# Reading a Nanobody Interface on a Helix-Turn-Helix Protein

The target is a helix-turn-helix domain-containing protein from Lactobacillus, a member of a fold family best known for binding DNA. The binder is a nanobody, and both chains are numbered sequentially from their first residue.

Target sequence: MPIEERLEKTQKEIESEIRIAMLEKDTTQSQLAEDLNLSKNVVSEAVRGYNTPRAKKARKKIRRWLGMEESNE

Starting nanobody sequence: QVQLVESGGGLVQPGGRLRLSCAASGFTFSGYVLQWYRQSPGTERELVAAINKTGTRTDYGDSVKGRFTISRDNAKTTVYLEMNSLKPEDTATYYCSAYRFGRPYWGRGTQVTVSS

Structure prediction before any mutation:
Amino acid sequence: MPIEERLEKTQKEIESEIRIAMLEKDTTQSQLAEDLNLSKNVVSEAVRGYNTPRAKKARKKIRRWLGMEESNE
Amino acid sequence: QVQLVESGGGLVQPGGRLRLSCAASGFTFSGYVLQWYRQSPGTERELVAAINKTGTRTDYGDSVKGRFTISRDNAKTTVYLEMNSLKPEDTATYYCSAYRFGRPYWGRGTQVTVSS
């Protein structure tokens, strides 16, 4: 069993969570790119759960925008 | 108290069809995104289908596109999954889920088994 405080989510899990939150906010990847001043490619990478530094950085902005922050307790 | 109760699972032959229902209570159903997930033993739970509050947008897992259809009836507080052209790979426990404000609620699941 991993000892890490947080389990890393799979790319599939990351993508599913974001796509559901996008449905809640009734938004699209194109609209997110526009609202957050990100390229469409970077938004796609972030939504698909890519682990590159730029995808991770964009995903934090997207998750915050969608109300998905881990600190939403 | 929030409740999500799935029904309609069963045993079906390959190529068959089933319709799952999920009756919801204890929350304002029309304010939630509804989803179906599935999980087989030894695998992680995967998203099958999702539908927005008004039913105007849907999303599907790649393996079920064109075969499954999610729908909702807000007056009956029920979400459905129409499953056509079923395959052995679709065998799983299917869970209903409701999402709003970053918080999911889960049903207890219904079993679907596709076997010759």

Where does the starting design sit? Mostly on a target helix. The target's Ile20 lies at the center, touched by the nanobody's Val33, Gln35, Tyr37, Leu47 and Tyr99. Around it are charged target residues: Lys12 pairs with the nanobody's Glu46, Arg19 with Asp59, and Asp26 with Arg57. Asn52 packs on the target's Leu23 and hydrogen-bonds to Asp26, while the backbone of Phe101 hydrogen-bonds to Glu24.

Everything here is computed, not measured: a model predicts each complex, and its confidence in the interface decides how each design is judged.

## The second loop, over Leu23 and Asp26

What happens when two polar contacts near the target's Asp26 change together? The substitutions are asparagine 52 to histidine and arginine 57 to serine. Asn52 packs on Leu23 and hydrogen-bonds to Asp26; Arg57 forms a salt bridge with that same aspartate.

Result: the pair is predicted to be strongly harmful, and the starting design remains the working design. The model settles on no reliable placement, so new contacts cannot be read. Serine cannot replace arginine's charge, which may contribute, but the two effects are not separated.

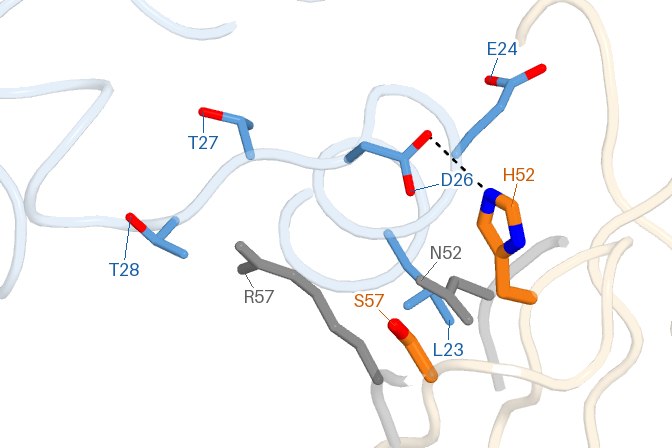
Asparagine 52 to histidine and arginine 57 to serine, old side chains gray and new ones orange, near the target's Leu23, Glu24, Asp26, Thr27 and Thr28 in blue. Here and below, any dashes link polar atoms that lie close in one sampled model; the text follows the consensus of the predictions, so the two can differ.

Can a stiffer residue serve at the loop's base? Alanine 50 to proline is the only substitution. Ala50 makes just slight contact with the target's Ile20 and Leu23.

Result: predicted affinity is lower, and the substitution is dropped. Pro50 packs on Leu23, yet Glu46 loses its salt bridge with Lys12 and Asn52 its hydrogen bond to Asp26. Proline's rigidity probably disturbs the loop, costing more than the added contact returns.

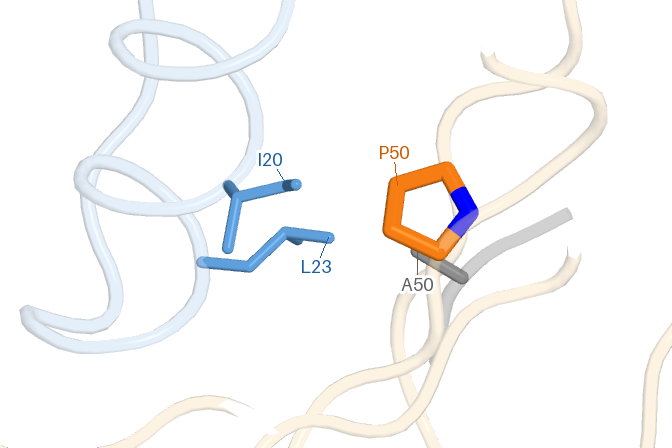
Alanine 50 to proline, near the target's Ile20 and Leu23.

## The second and third loops along the helix

Now three substitutions at once: aspartate 59 to glutamate, tyrosine 99 to phenylalanine and arginine 100 to asparagine. Asp59 holds the target's Arg19 by a salt bridge, Tyr99 packs on Ile20, Ala21 and Glu24, and Arg100 only brushes Glu24. What does the trio do?

Result: this design is predicted to bind worse, so none of the three is kept. Glu59 keeps the salt bridge and also packs on Arg19 and Leu23, but Phe99 touches only Ile20, and the backbone hydrogen bonds from Tyr60 and Phe101 disappear. Losing tyrosine's hydroxyl may matter, though the blame cannot be assigned.

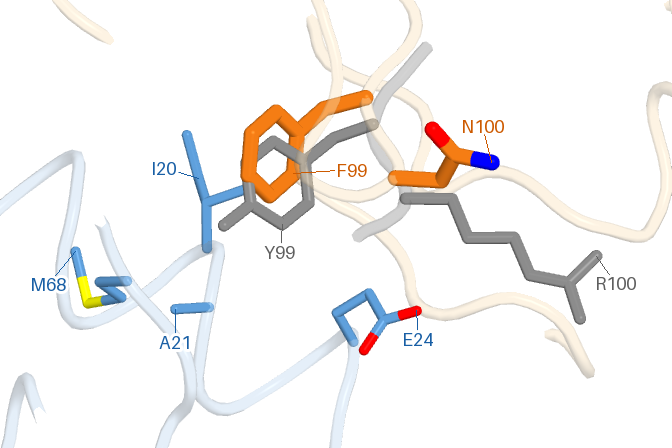
Tyrosine 99 to phenylalanine and arginine 100 to asparagine, near the target's Ile20, Ala21, Glu24 and Met68.

How does the second loop respond to isoleucine 51 to asparagine with arginine 57 to serine? Ile51 lies at the margin of Leu23, and Arg57 again supplies the salt bridge to Asp26.

Result: the pair is predicted to diminish binding severely, and the working design stands. No dependable placement emerges. A polar side chain replaces a greasy one just as a charge is removed, and either change could be responsible.

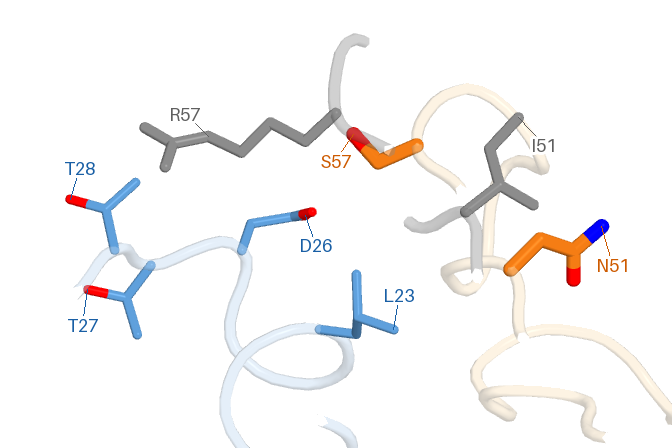
Isoleucine 51 to asparagine and arginine 57 to serine, near the target's Leu23, Asp26, Thr27 and Thr28.

Is there room for more bulk? The substitutions are valine 33 to isoleucine, asparagine 52 to phenylalanine and glycine 102 to serine. Val33 packs on Ile20, Leu23 and Glu24; Asn52 contacts Leu23 and Asp26; Gly102 grazes Glu24 and Gly67.

Result: predicted affinity is far lower, and all three are set aside. The model again offers no trustworthy contacts. Phenylalanine cannot make asparagine's hydrogen bond to Asp26, a likely part of the cost, but the other two changes remain suspects.

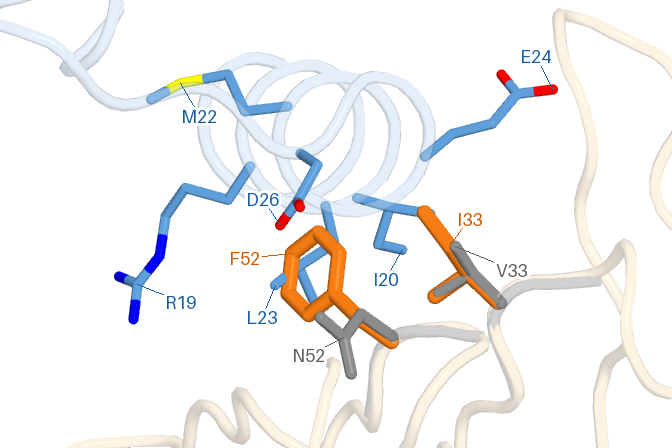
Valine 33 to isoleucine and asparagine 52 to phenylalanine, laid onto the earlier design's pose, near the target's Arg19, Ile20, Met22, Leu23, Glu24 and Asp26.

What if aspartate 59 to glutamate is paired instead with phenylalanine 101 to serine? Asp59 bridges to Arg19, and Phe101 reaches Glu24 through its backbone.

Result: the pair is predicted to boost binding, and both substitutions enter the working design. Glu59 keeps its salt bridge and packs on Arg19 and Leu23. Ser101 keeps the backbone hydrogen bond and adds another to Glu24, while Arg57 now packs on Leu23. A small polar residue plausibly suits a spot beside a glutamate, but the gain belongs to the pair.

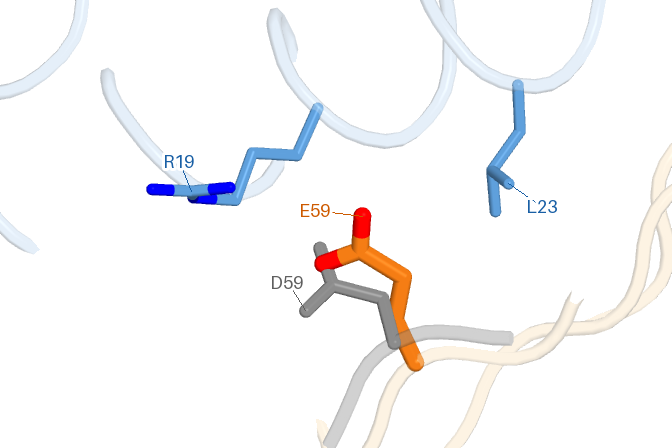
Aspartate 59 to glutamate, near the target's Arg19 and Leu23.

Must position 59 carry a negative charge opposite Arg19? Glutamate 59 to tryptophan tests this alone, replacing a residue that both packs on Arg19 and Leu23 and bridges to Arg19.

Result: the substitution is predicted to be helpful, and Trp59 joins the working design. It packs on Arg19 only, and elsewhere Tyr37 loses Ile20 while the salt bridges from Glu46 to Lys12 and Arg57 to Asp26 go. A broad aromatic ring can lie well against arginine, but the contact list alone does not explain the gain.

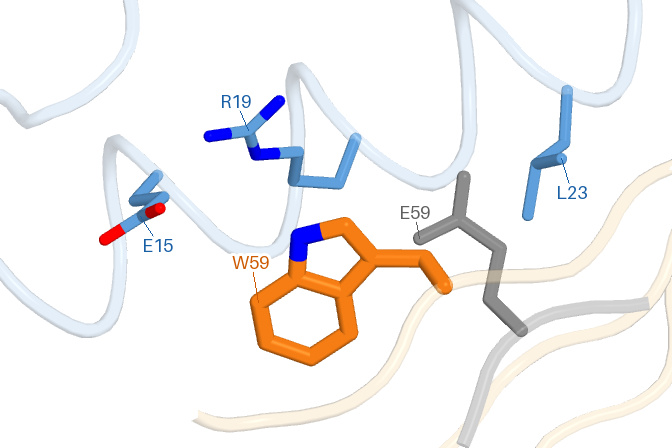
Glutamate 59 to tryptophan, near the target's Glu15, Arg19 and Leu23.

## Behind the first loop, and back to Arg19

Does a residue with no steady target contact matter? Leucine 34 to methionine swaps one greasy side chain for another at such a position.

Result: the substitution is predicted to be harmless, with affinity about unchanged, and the working design keeps Leu34. Met34 does not reach the target either, which fits the small effect.

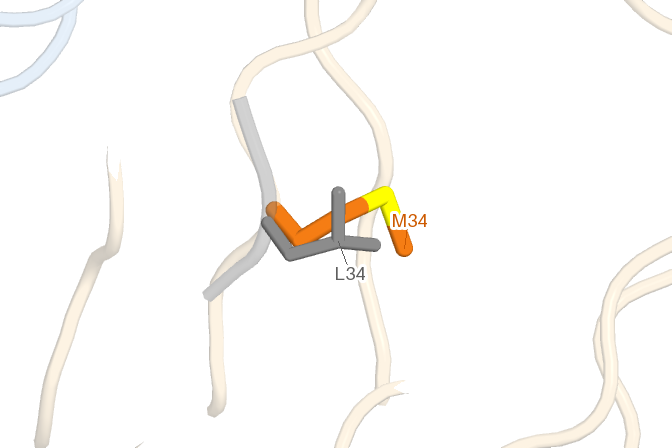
Leucine 34 to methionine, with no target residue close enough to be drawn.

What if that methionine comes with tryptophan 59 to aspartate, restoring the original residue? Trp59 is packing on Arg19; Leu34 still touches nothing on the target.

Result: this design is predicted to bind worse, and Trp59 stays. Asp59 recovers the salt bridge with Arg19, and Tyr37 and Tyr99 gain contacts with Ile20 and Ala21. Since methionine 34 alone changes little, the loss points to position 59, where tryptophan's larger surface seems worth more than the charge pair.

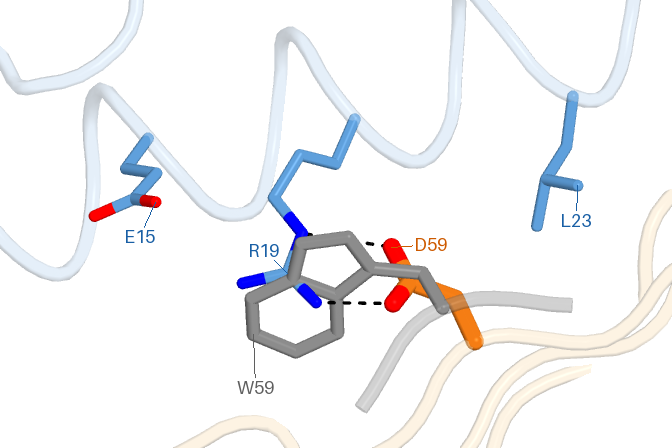
Tryptophan 59 to aspartate, near the target's Glu15, Arg19 and Leu23.

## The far end of the third loop

Can quiet positions be put to work? The substitutions are glycine 31 to asparagine, arginine 103 to asparagine and proline 104 to phenylalanine. None of the old residues has a steady contact with the target.

Result: the trio is predicted to bind better, and all three are carried forward. Phe104 packs on Glu17 and Ile20, Asn103 comes near Glu70, and Asn31 still touches nothing. Tyr37 regains Ile20 and Tyr99 adds Ala21. Phenylalanine's greasy surface against Ile20 is the likeliest contributor, though no variant isolates it.

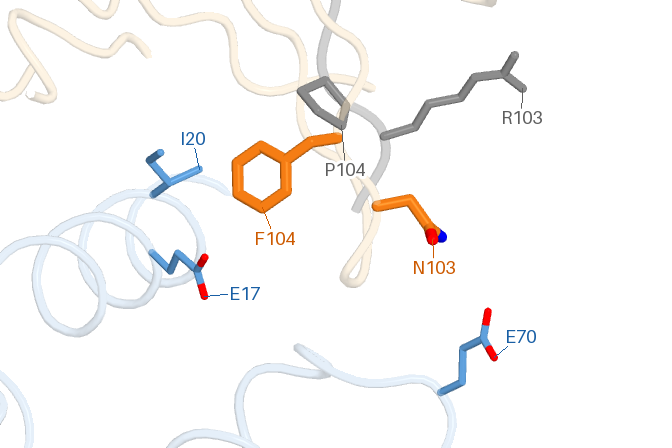
Proline 104 to phenylalanine and arginine 103 to asparagine, near the target's Glu17, Ile20 and Glu70.

How much does Arg57 matter in this working design? Arginine 57 to serine now stands alone, removing a side chain that packs on Asp26.

Result: predicted affinity is essentially unchanged, and Arg57 stays. Ser57 makes only slight contact with Leu23. Arginine's charge appears dispensable here, which shifts suspicion for the two earlier failures toward its partners, histidine 52 and asparagine 51, although the surrounding design has since changed.

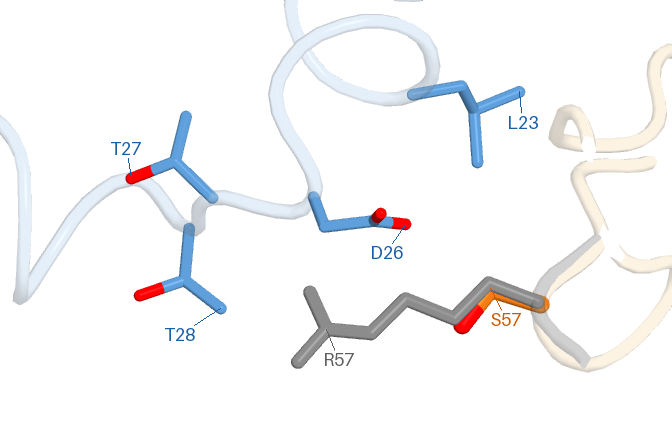
Arginine 57 to serine, near the target's Leu23, Asp26, Thr27 and Thr28.

What do larger side chains do at the loop's tip? The substitutions are serine 101 to lysine and glycine 102 to tyrosine. Ser101 makes two hydrogen bonds to Glu24, one from its backbone; Gly102 grazes Gly67, Met68 and Glu69.

Result: the pair is predicted to be harmless, without improving on the working design. Lys101 keeps only the backbone bond. Tyr102 hydrogen-bonds to Lys9, Glu17 and Arg63 and packs on Met68 and Glu69, but Phe104 loses Ile20. New contacts may simply offset lost ones.

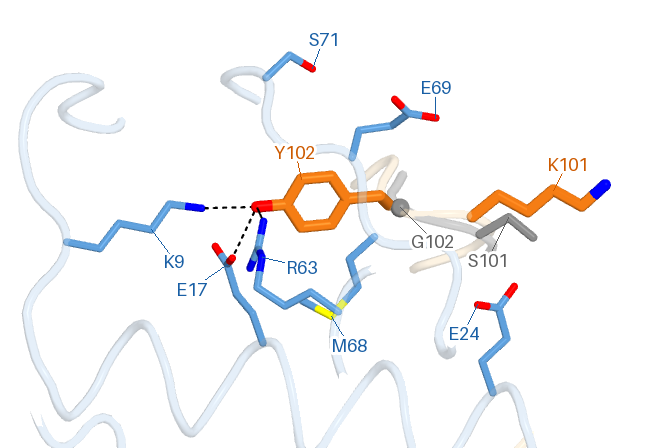
Glycine 102 to tyrosine and serine 101 to lysine, near the target's Lys9, Glu17, Glu24, Arg63, Met68, Glu69 and Ser71.

## The center, around Ile20

Would more aromatic surface suit the center? The substitutions are valine 33 to phenylalanine, isoleucine 51 to phenylalanine and tyrosine 99 to phenylalanine. Val33 touches Ile20, Leu23 and Glu24; Ile51 brushes Leu23; Tyr99 covers Ile20, Ala21 and Glu24.

Result: the trio is predicted to be severely harmful and is discarded. No reliable placement remains to interpret. Two added rings may crowd a packed center, but the three changes cannot be told apart.

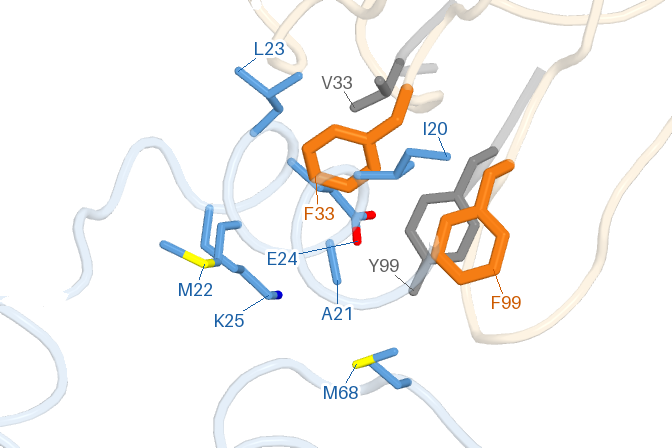
Valine 33 to phenylalanine and tyrosine 99 to phenylalanine, laid onto the earlier design's pose, near the target's Ile20, Ala21, Met22, Leu23, Glu24, Lys25 and Met68.

And greasy residues without rings? Glutamine 35 to leucine and tyrosine 99 to leucine come with arginine 100 to lysine. Gln35 packs on Ile20, Tyr99 on Ile20, Ala21 and Glu24, and Arg100 lightly meets Glu24.

Result: predicted affinity drops sharply, and the working design is unchanged. Leu35 and Leu99 still reach Ile20, but Val33 and Tyr37 lose it, and Glu44 loses a hydrogen bond to Thr10. Arg57 regains its salt bridge with Asp26, without rescuing the design. Leucine lacks tyrosine's ring and hydroxyl, a plausible but unisolated cause.

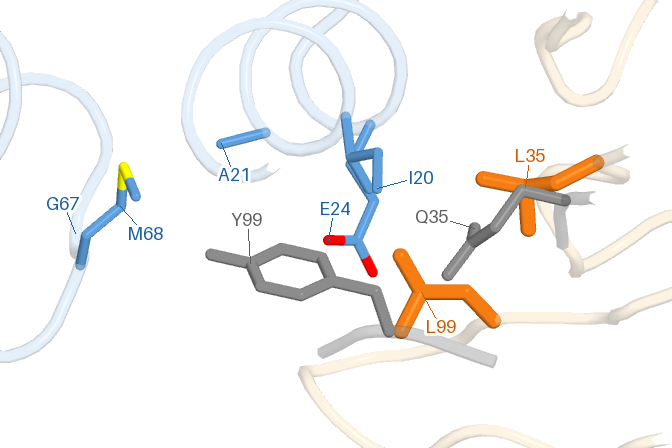
Tyrosine 99 to leucine and glutamine 35 to leucine, near the target's Ile20, Ala21, Glu24, Gly67 and Met68.

## Arg19 and the loop tip together

Does Trp59 still matter now that the third loop has changed? Tryptophan 59 to aspartate returns with leucine 34 to methionine and threonine 56 to serine. Trp59 packs on Arg19; the other two touch nothing on the target.

Result: predicted affinity stays about level, and the working design keeps all three original residues. Asp59 forms its salt bridge with Arg19, and Tyr60 gains a backbone hydrogen bond to the same residue. Packing and charge pairing seem nearly interchangeable in this setting.

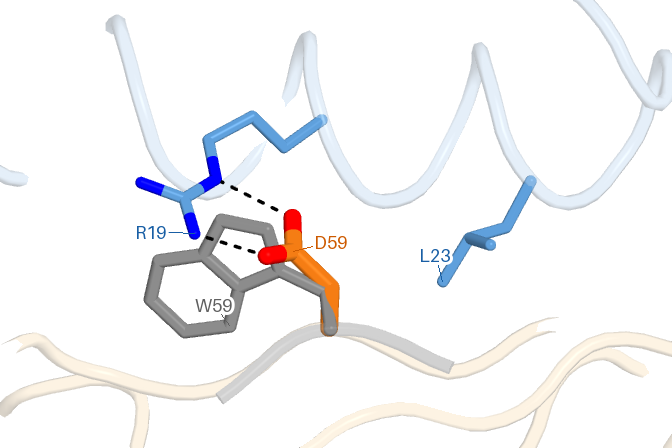
Tryptophan 59 to aspartate, near the target's Arg19 and Leu23.

Can two aromatic residues share the tip? The substitutions are arginine 100 to tyrosine and glycine 102 to phenylalanine. Arg100 brushes Glu24, and Gly102 grazes Gly67, Met68 and Glu69.

Result: the pair is predicted to diminish binding and is not adopted. Phe102 packs on Gly67, Met68 and Glu69, and Arg57 gains Leu23, but Tyr99 loses Ala21. Replacing arginine removes a positive charge near Glu24, one possible cost among several.

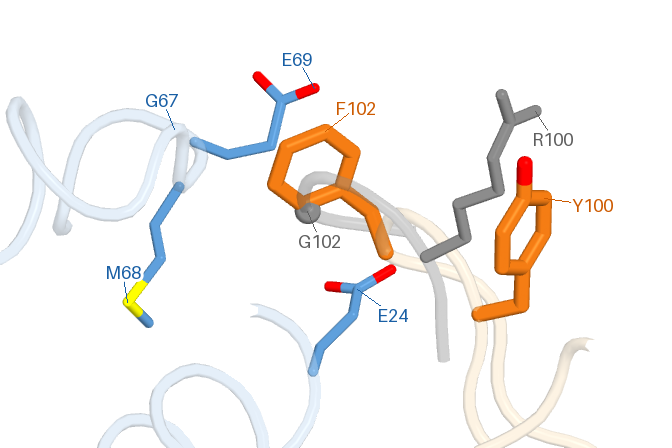
Glycine 102 to phenylalanine and arginine 100 to tyrosine, near the target's Glu24, Gly67, Met68 and Glu69.

Finally, is serine special beside Glu24? Serine 101 to arginine, alone, replaces a residue with both a backbone and a second hydrogen bond to that glutamate.

Result: the substitution is predicted to be harmless, and Ser101 stays. Arg101 retains only the backbone bond. Its positive charge near Glu24 may make up for the lost one.

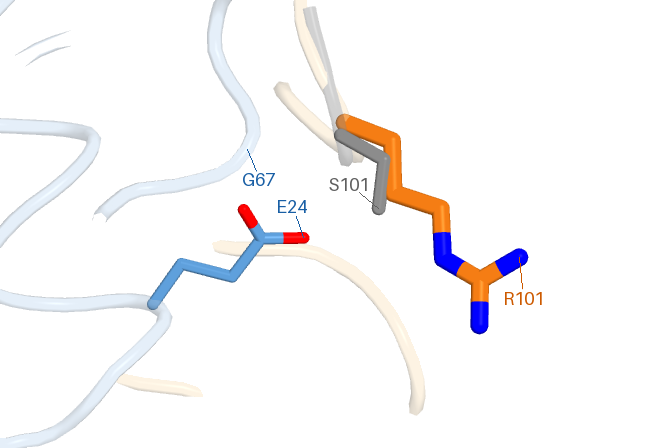
Serine 101 to arginine, near the target's Glu24 and Gly67.

The overall best is therefore the working design with Asn31, Trp59, Ser101, Asn103 and Phe104, predicted to bind far better than the starting design.

Final nanobody sequence: QVQLVESGGGLVQPGGRLRLSCAASGFTFSNYVLQWYRQSPGTERELVAAINKTGTRTWYGDSVKGRFTISRDNAKTTVYLEMNSLKPEDTATYYCSAYRSGNFYWGRGTQVTVSS

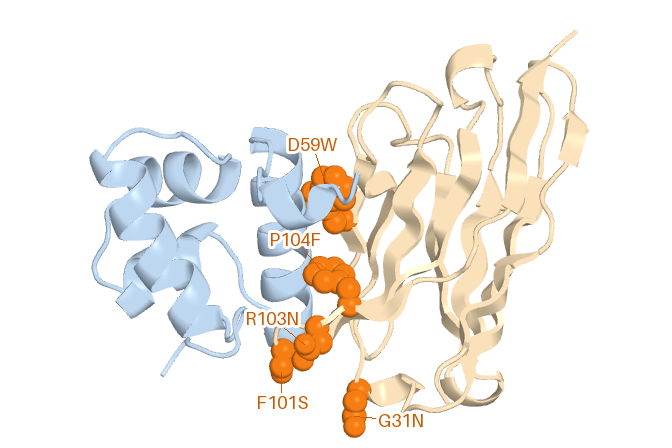
The whole final complex, target pale blue and binder pale orange, with the side chains that differ from the start as orange spheres.

## What this target wants from a binder

The predictions favor a compact, greasy center over the target's Ile20 and Leu23, with polar and charged contacts around it. Val33 and Tyr99 anchor that center. Every design altering either one fares worse, always alongside other changes, so keeping valine and tyrosine is the cautious choice. Gln35 also deserves caution, having been tested only within a failing group.

In the second loop, keep Asn52, which meets both Leu23 and Asp26, and the greasy Ile51; designs changing them fail badly, though never in isolation. Avoid proline at 50, the one clear single-substitution loss. Arg57 looks replaceable in the later design.

Opposite Arg19, position 59 accepts a broad aromatic or an acid. Tryptophan beats glutamate directly, but its edge over aspartate fades once the third loop changes.

In that loop, position 101 needs its backbone hydrogen bond to Glu24 more than any particular side chain: serine, lysine and arginine are all tolerated. Phenylalanine at 104 is a promising way to cover Glu17 and Ile20, with its credit shared. At 102, added bulk brings contacts but no predicted gain, so glycine remains a sound default. More contacts, these trials suggest, do not by themselves make a better binder.